Substitutions in a minibinder against a peptidoglycan binding-like domain

The target is a peptidoglycan binding-like domain-containing protein from Blastocatellia.

Target sequence: MPYKQKIKDKRFSSHFSSGGETDTFWTLQDNVGYGYKNRWLDVMLVQFFLNKVARSKILEPDGLFGGKTWRAIKDYQTRWNCVADGMVTAAQGDSLISKKQGRVFTICYLNVDYFVLHRAYYDDLKKDPDLPSALCNHFTVDFDFNEN

Starting binder sequence: MSFLELFKQFKQQGNKKAAKAMLKFLSHLIKELKKDADDDEESAEKLREALHVYFFLEAFIDENQ

Structure prediction before any mutation:
């Protein structure tokens, strides 16, 4: 179940501020990739972000992980010199860098790109008309922004 | 040479001093690019690249700490 979480890592939070709002990012409940749980809404959020940062519908945001989603993740990772393994780690707000690999997690870069390209929607994804209805319903019903 | 290519050279060379100096420059550049990024696609693309490099350099400096 994807959700909005506070960024506790000040190296990142200083660049996500939007005029007095909480420094937050959108993260996953569990990892996305081959061999992981691939929760329906986690996969859907990743597909949605990939489309929005590509500024084109490169994936059907159906929440189903497969070869097309894997390839799109891997292509994104390759372009931005991430660990290009086709998986998206469910990073938490206090750990946006993999200390083992010395690399920023892919979900953080997706948030950066979405913030830059679609700034008006970043604080409330429901404002984005491209947000899949299942995610929109999830964020509407589950109105609890986890601030703890 | 793009910022990503320059960053790869810093990581390969292990030069944390140069990386820290680049972070200061990038912080200033990012501030300036944010002023135009909502209205100018070229500025938005440069801002994306600058932020990606900034965070990659933060990770590089943090590596092996």
């Amino acid at each position: 179940m994807p959700y909005k979480q506070k960024i506790k890592d000040k190296r990142f939070s200083s660049h996500f501020s939007s005029g007095g709002e909480t420094d937050t990012f959108w993260t996953l409940q569990d990892n996305v990739g081959y061999g992981y749980k691939n929760r329906w809404l986690d996969v859907m959020l990743v597909q949605f972000f990939l489309n929005k940062v590509a500024r084109s519908k490169i994936l059907e945001p159906d929440g189903l992980f497969g070869g097309k989603t894997w390839r799109a993740i891997k292509d994104y990772q390759t372009r931005w010199n991430c660990v290009a393994d086709g998986m998206v780690t469910a990073a938490q707000g206090d750990s946006l860098i993999s200390k083992k690999q010395g690399r920023v997690f892919t979900i953080c870069y997706l948030n950066v790109d979405y913030f830059v390209l679609h700034r008006a929607y970043y604080d409330d994804l429901k404002k984005d008309p491209d947000l899949p209805s299942a995610l929109c319903n999830h964020f509407t019903v589950d109105f609890d922004f986890n601030e703890n | 040479m793009s910022f990503l290519e320059l960053f790869k050279q810093f990581k390969q060379q292990g030069n944390k001093k140069a990386a820290k100096a680049m972070l200061k420059f990038l912080s200033h550049l990012i501030k300036e690019l944010k002023k135009d990024a909502d209205d100018d696609e070229e500025s938005a693309e440069k801002l994306r690249e600058a932020l990606h490099v900034y965070f990659f350099l933060e990770a590089f400096i943090d590596e092996n700490q």

All structures here are predicted, and every verdict on binding is computed from them rather than measured.

The first mutant carries R48I, Y54R and F55L, and the calculation disfavors it relative to the starting binder, which remains the reference, meaning the best design so far. All three positions lie in the binder's third helix. Ile48 still lies against the target's Trp80 but cannot make the salt bridge that Arg48 makes to target Asp113. Arg54 only grazes the target's His15, and Leu55 gives up target Tyr109 and Val112 while reaching Val104. The lost charge pair is one plausible cost.

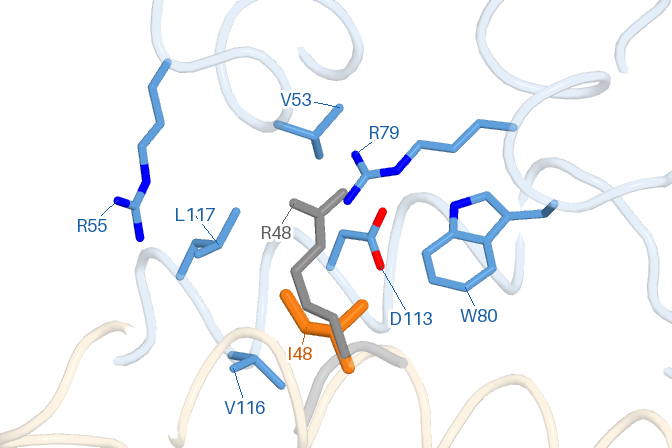
R48I is shown near target Trp80, Asp113 and Val116, with the old side chain gray, the new one orange and target residues blue. Throughout, dashed lines are the polar contacts of just the one model drawn; only those that persist from model to model count as bonds in the text.

The combination E41D, L51K and F56Q is favored by the calculation. In the third helix, Lys51 keeps the leucine's contact with target Val112, adds Val116 and hydrogen bonds to the backbone of target His15. Lysine can do both jobs because it has a hydrocarbon stem and a polar tip. Gln56 replaces a ring with an amide that hydrogen bonds to target Asn81 and the Trp80 backbone. These bonds may outweigh the salt bridge to target Arg55 lost with the shorter Asp41. This mutant becomes the reference.

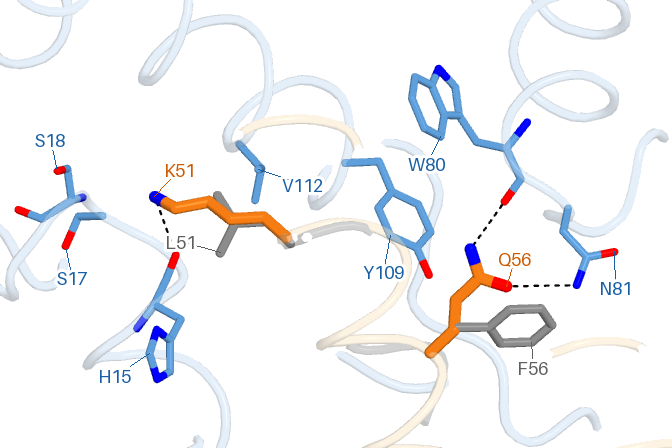
L51K and F56Q are shown with target His15, Trp80, Asn81 and Val112.

With L4Q, D41N, K51R and E58P, the binder is strongly disfavored. No reliable bound arrangement is predicted, so there are no new contacts to compare. Proline at 58 could distort the third helix, and arginine may fit poorly where binder Lys51 meets the target's His15 backbone, but neither idea is tested alone.

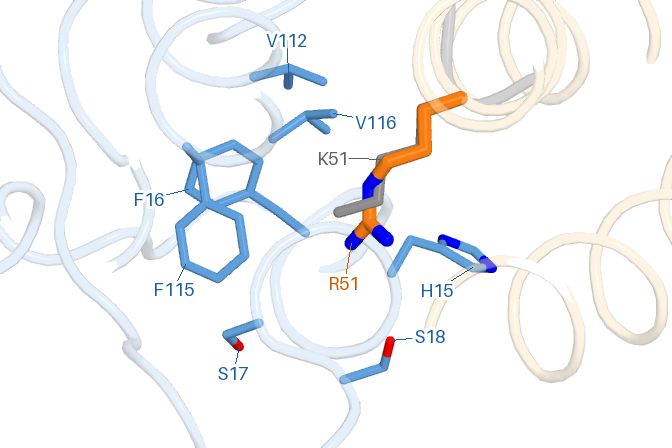
K51R is shown with target His15, Val112 and Val116.

The calculation favors the next mutant, F3L, L4F and E58H. In the first helix, Phe4 rests against the target's Trp80 as well as Asn81, plausibly because a ring offers more surface than leucine. Its neighbor at position 3 makes no lasting target contact before or after. His58 settles against target Arg11, which the glutamate only brushed, and binder Gln56 gains a hydrogen bond to target Tyr109. All three substitutions pass into the new reference.

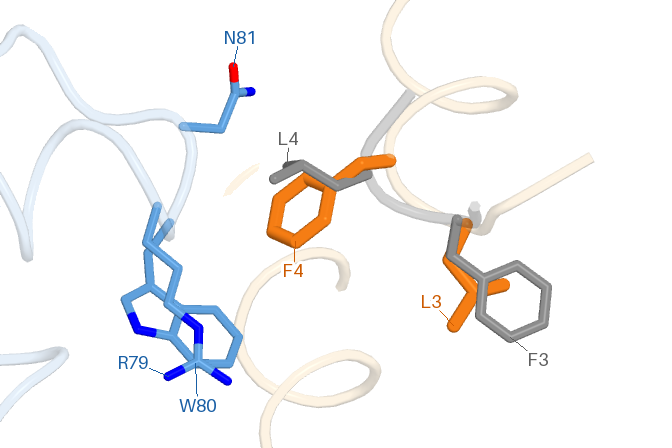
L4F and F3L are shown with target Arg79, Trp80 and Asn81.

I30L, K34E and R48A together are disfavored. Binder Arg48 lies along the target's Trp80, Val116 and Leu117 and pairs with Asp113, whereas alanine retains only Val116. In the second helix, Leu30 draws away from target His15, and Glu34 gains a salt bridge to target Arg119. That new pair apparently cannot make up for the losses.

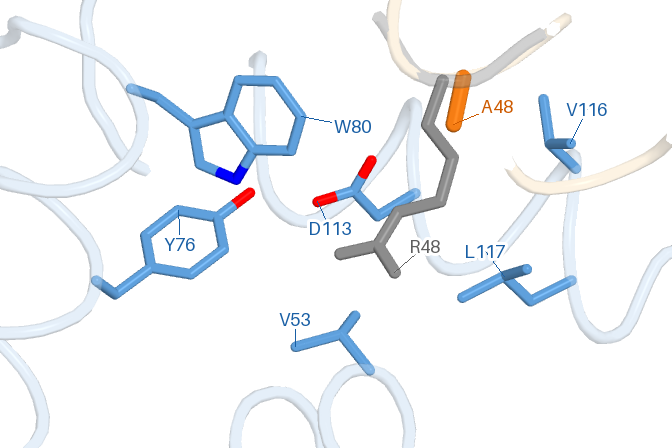
R48A is shown with target Trp80, Asp113, Val116 and Leu117.

A mutant bearing E45Y, L47Y, K51I and A59F, all in the third helix, is heavily disfavored. Its rings do find partners on the target: Tyr45 meets Trp80, Tyr47 keeps Val116, and Phe59 covers Ile97, Gly102 and Arg103. However, Ile51 cannot hydrogen bond to the target's His15 backbone, and binder Gln56 loses target Tyr109. Added bulk seems a poor exchange for these polar contacts.

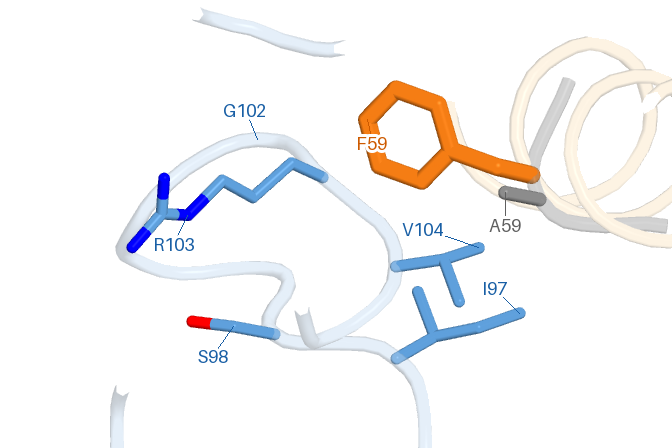
A59F is shown with target Ile97, Gly102 and Arg103.

The calculation also strongly disfavors F4I, F55W and H58Q. Ile4 keeps the target's Trp80 but loses Asn81, while Gln58 stays against target Arg11. Trp55 leaves target His15 and reaches Val104 and Cys108 in a largely hydrophobic patch. Binder Gln56 again parts from target Tyr109, so the larger ring may be shifting the helix.

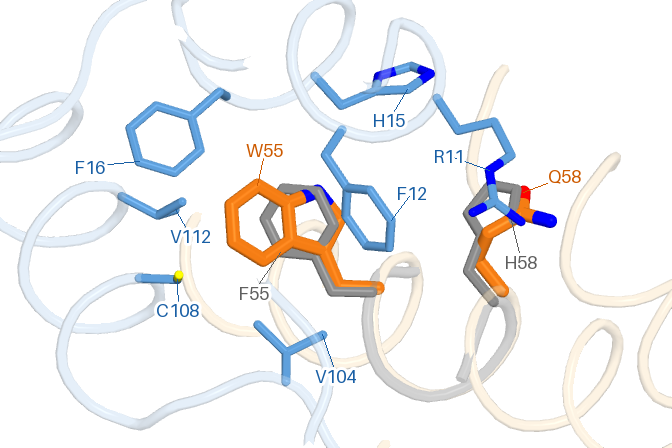
F55W and H58Q are shown with target Arg11, Phe12, Val104 and Cys108.

S27Y, I30T, A44K and F55M leave the predicted standing about unchanged, and the reference is kept. Flexible Met55 preserves most of the phenylalanine's partners, including target Phe12, Phe16, Tyr109 and Val112, which suggests that a ring is not required here. Thr30 still touches target His15, Lys44 lies against target Val116 and Leu117, and position 27 stays out of the interface. Binder Gln56 loses its bond to target Tyr109 here too, so that loss need not bring a large decline.

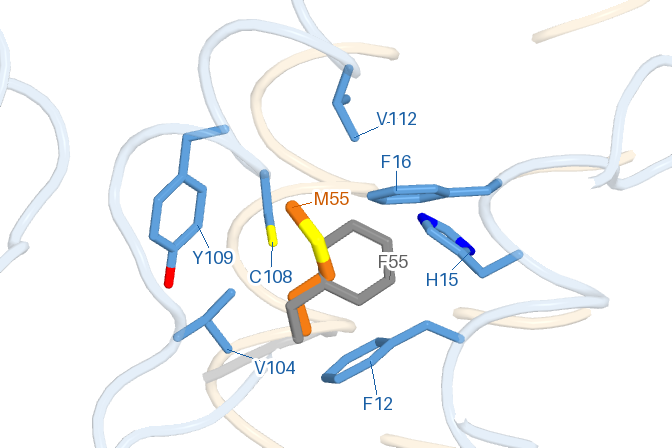
F55M is shown with target Phe12, Phe16, Tyr109 and Val112.

Combining K34L, Y54W, Q56N and A59K gives a mutant that is strongly disfavored. Asn56, one carbon shorter than glutamine, keeps the hydrogen bond to target Tyr109 but loses those to Asn81 and the Trp80 backbone. Lys59 brings a positive charge near the target loop bearing Arg103, which may be unwelcome. New contacts from Leu34 to target Arg119 and from Trp54 to target Phe12 do not rescue the design.

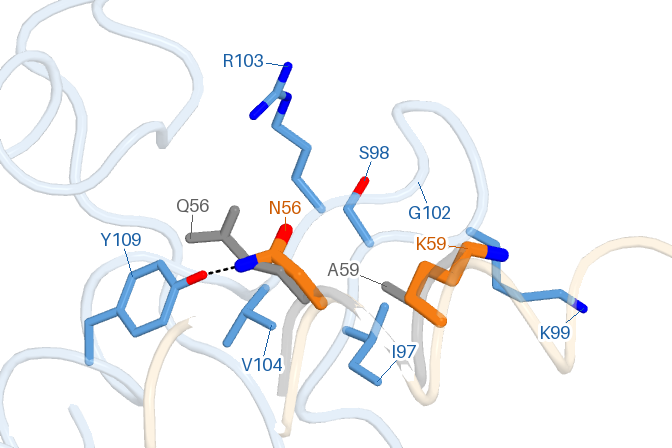
A59K and Q56N are shown with target Ile97, Gly102, Arg103 and Tyr109.

K8D, L47M, H52D and Y54N are disfavored by a wide margin, and the binder can no longer be placed with confidence. In the reference, binder His52 sits against the target's Trp80 and Tyr109 and hydrogen bonds to Asp113. Aspartate there would remove the ring and set one negative charge beside another. Asn54 would also offer target His15 less surface than tyrosine does.

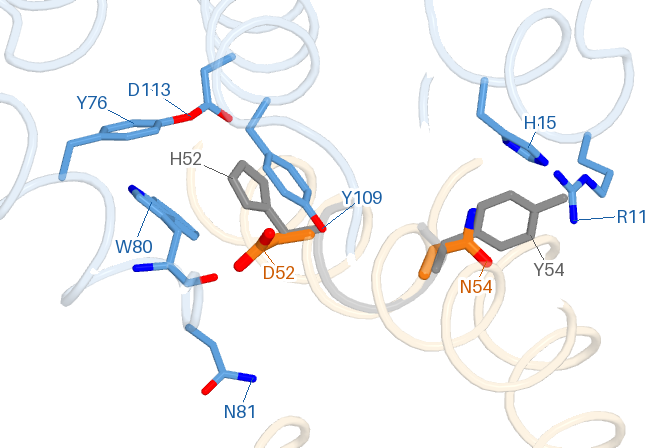
H52D and Y54N are shown on the reference pose with target His15, Trp80, Tyr109 and Asp113.

For R48V, H52I and A59Y, the calculation is sharply unfavorable and yields no dependable complex. Binder Arg48 and His52 both bond to the target's Asp113, and valine and isoleucine cannot, which would leave that carboxylate without either partner. Tyr59 may also crowd the spot beside target Ile97 where alanine fits.

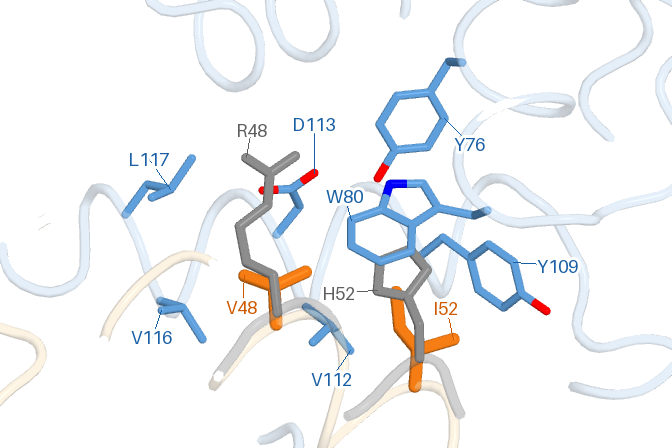
R48V and H52I are shown with target Trp80, Tyr109 and Asp113.

The mutant with K8E, K34R and H52Y is strongly disfavored, despite several new hydrogen bonds. Glu8 bonds to target Asn81, and Arg34 to the target's Gly19 backbone, though it also approaches the like-charged Arg119. Tyr52 bonds to the backbone of target Trp80 and Asn81 but abandons Asp113, while binder Gln56 loses its own bonds to Trp80 and Asn81. The longer ring appears to displace a neighbor while leaving the histidine's job undone.

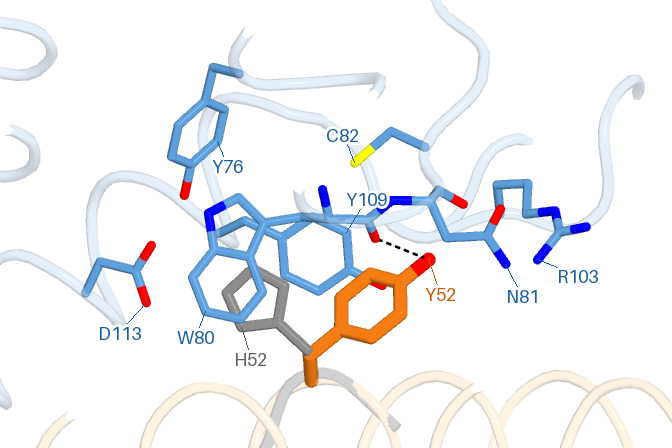
H52Y is shown with target Trp80, Asn81, Tyr109 and Asp113.

A44Q, H52I and H58W are disfavored, though less severely. Ile52 retains the target's Trp80 and Tyr109 but has no way to hydrogen bond to Asp113. Gln44 bonds to target Arg55, while the salt bridge that binder Asp41 makes with it in the current reference disappears. Trp58 adds target Phe12 to its contact with Arg11. Nonpolar contact alone seems insufficient at position 52.

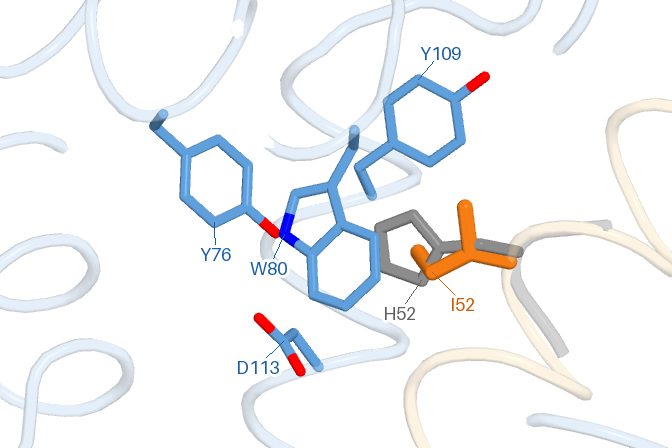
H52I is shown with target Tyr76, Trp80, Tyr109 and Asp113.

The calculation is indifferent to K8A, E45Q and Q56D, so the reference stands. Asp56 gives up the bonds to target Trp80 and Asn81, as asparagine did, but keeps Tyr109 and forms a salt bridge with target Arg103. Its charge may compensate for its shorter reach. Gln45 comes to rest on target Trp80, and Ala8 loses only a marginal contact.

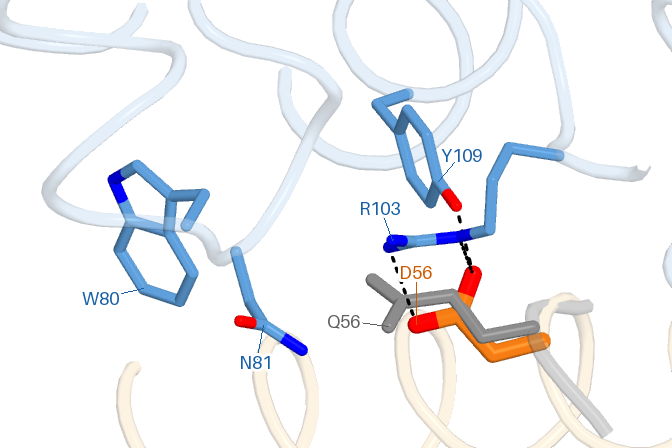
Q56D is shown with target Trp80, Asn81, Arg103 and Tyr109.

A44F, L47W and R48K produce a heavily disfavored mutant with no trustworthy binding geometry. Lys48 keeps the positive charge but lacks arginine's flat, multi-donor end group, which may matter beside the target's Trp80 and Asp113. The two large rings could equally be crowding target Val116 and Leu117, so the lysine cannot be judged alone.

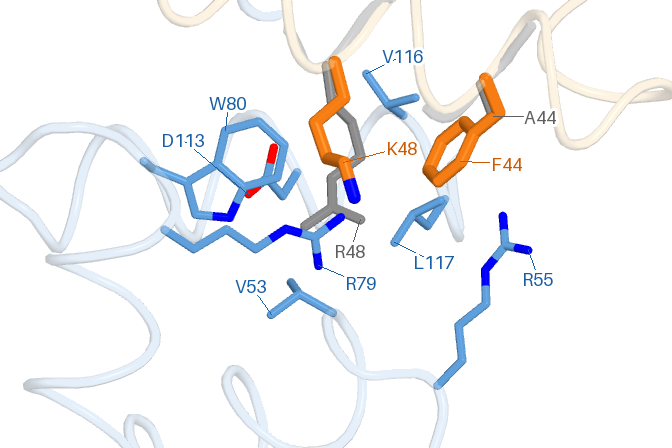
R48K and A44F are shown on the reference pose with target Trp80, Asp113, Val116 and Leu117.

The set D41L, R48Y, E49Q and Q56K is likewise strongly disfavored, and its placement is uncertain. Leu41 and Tyr48 cannot form the reference's salt bridges to target Arg55 and Asp113. Gln49 removes another negative charge, and Lys56 would put a positive one near target Arg103. Poorer charge matching is a likely explanation.

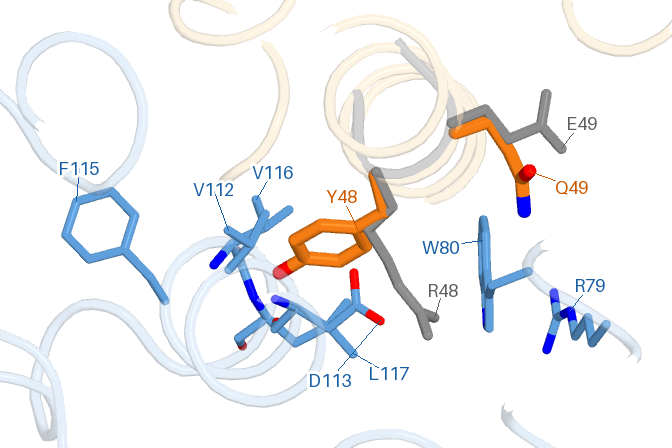
R48Y and E49Q are shown on the reference pose with target Arg79, Trp80 and Asp113.

With F4I, E45R and H52K, the calculation again strongly disfavors the binder. Lys52 keeps the target's Trp80 and Tyr109 and even forms a salt bridge with Asp113. Yet Ile4 only skims Trp80, binder Arg48 loses it, and binder Asp41 loses its pairing with target Arg55. Arg45 finds no stable partner. Satisfying Asp113 is apparently not enough when the surrounding fit loosens.

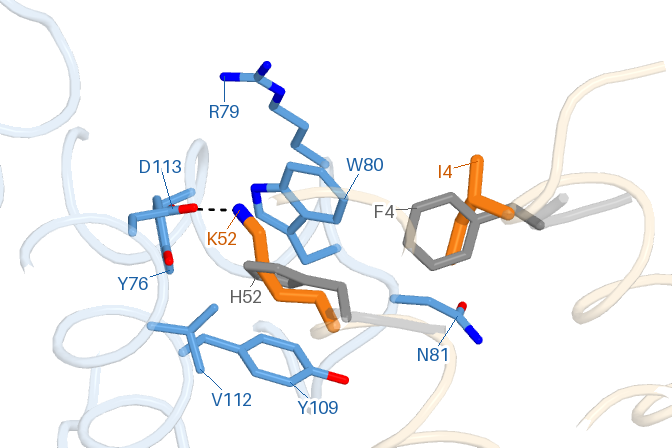
H52K and F4I are shown with target Trp80, Asn81, Tyr109 and Asp113.

K8N, F10I, K11T and F55L are favored by the calculation, and this mutant becomes the reference. The three first-helix positions have little or no target contact before or after. Leu55 keeps target Phe12 and Tyr109 but touches fewer residues than phenylalanine. Elsewhere, binder Glu49 pairs with target Arg79, and binder His52 bonds to the target's Trp80 backbone as Gln56 leaves it and bonds to target Arg103. Removing two lysines may help against this arginine-rich surface. Since F55L also appears in the disfavored first mutant, the gain cannot be assigned to leucine alone.

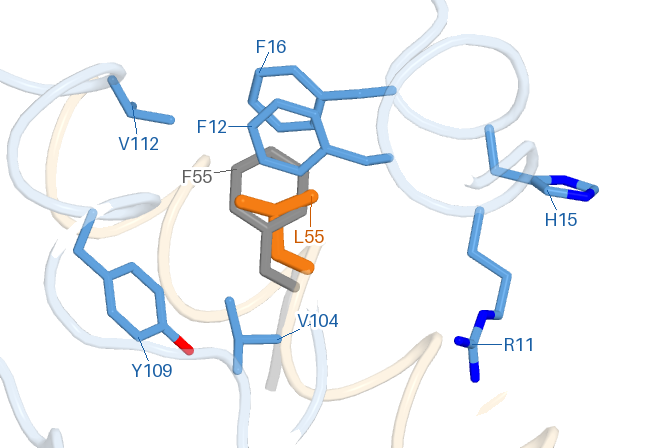
F55L is shown with target Phe12, His15, Tyr109 and Val112.

This design is the best overall. It carries F3L, L4F, K8N, F10I, K11T, E41D, L51K, F55L, F56Q and E58H, has a confidently predicted interface, and is strongly favored over the starting binder.

Final binder sequence: MSLFELFNQITQQGNKKAAKAMLKFLSHLIKELKKDADDDDESAEKLREAKHVYLQLHAFIDENQ

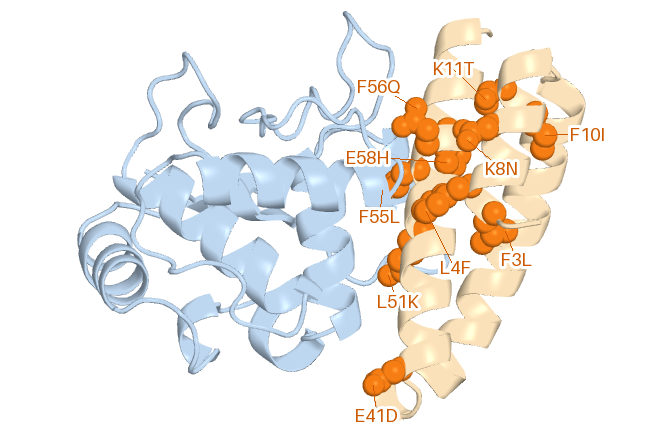
The final complex is shown with the target pale blue, the binder pale orange and the side chains that differ from the start as orange spheres.

Against this target, the predictions favor a third helix that keeps Arg48 and His52, both touching the target's Trp80 and bonding to Asp113. Every mutant altering either is disfavored, although always with other substitutions present. Around this pair, the favored binder has an aromatic Phe4 against target Trp80 and Asn81, Lys51 along target Val112 and Val116, and a polar residue at 56, glutamine or possibly aspartate, within reach of target Tyr109 and Arg103. Position 55 appears to accept leucine, methionine or phenylalanine beside target Phe12. Binder Leu47, Tyr54, His58 and a small Ala59 cover the target's Val116, His15, Arg11 and Ile97, respectively.

At the rim, the predictions favor acidic side chains, with binder Asp38, Asp41 and Asp62 pairing with target Arg119, Arg55 and Arg11, and binder Glu45 and Glu49 with target Arg79. They weigh against designs with bulky rings at 47 or 59, tryptophan at 55, proline in the third helix, or new positive charge facing the target's arginines.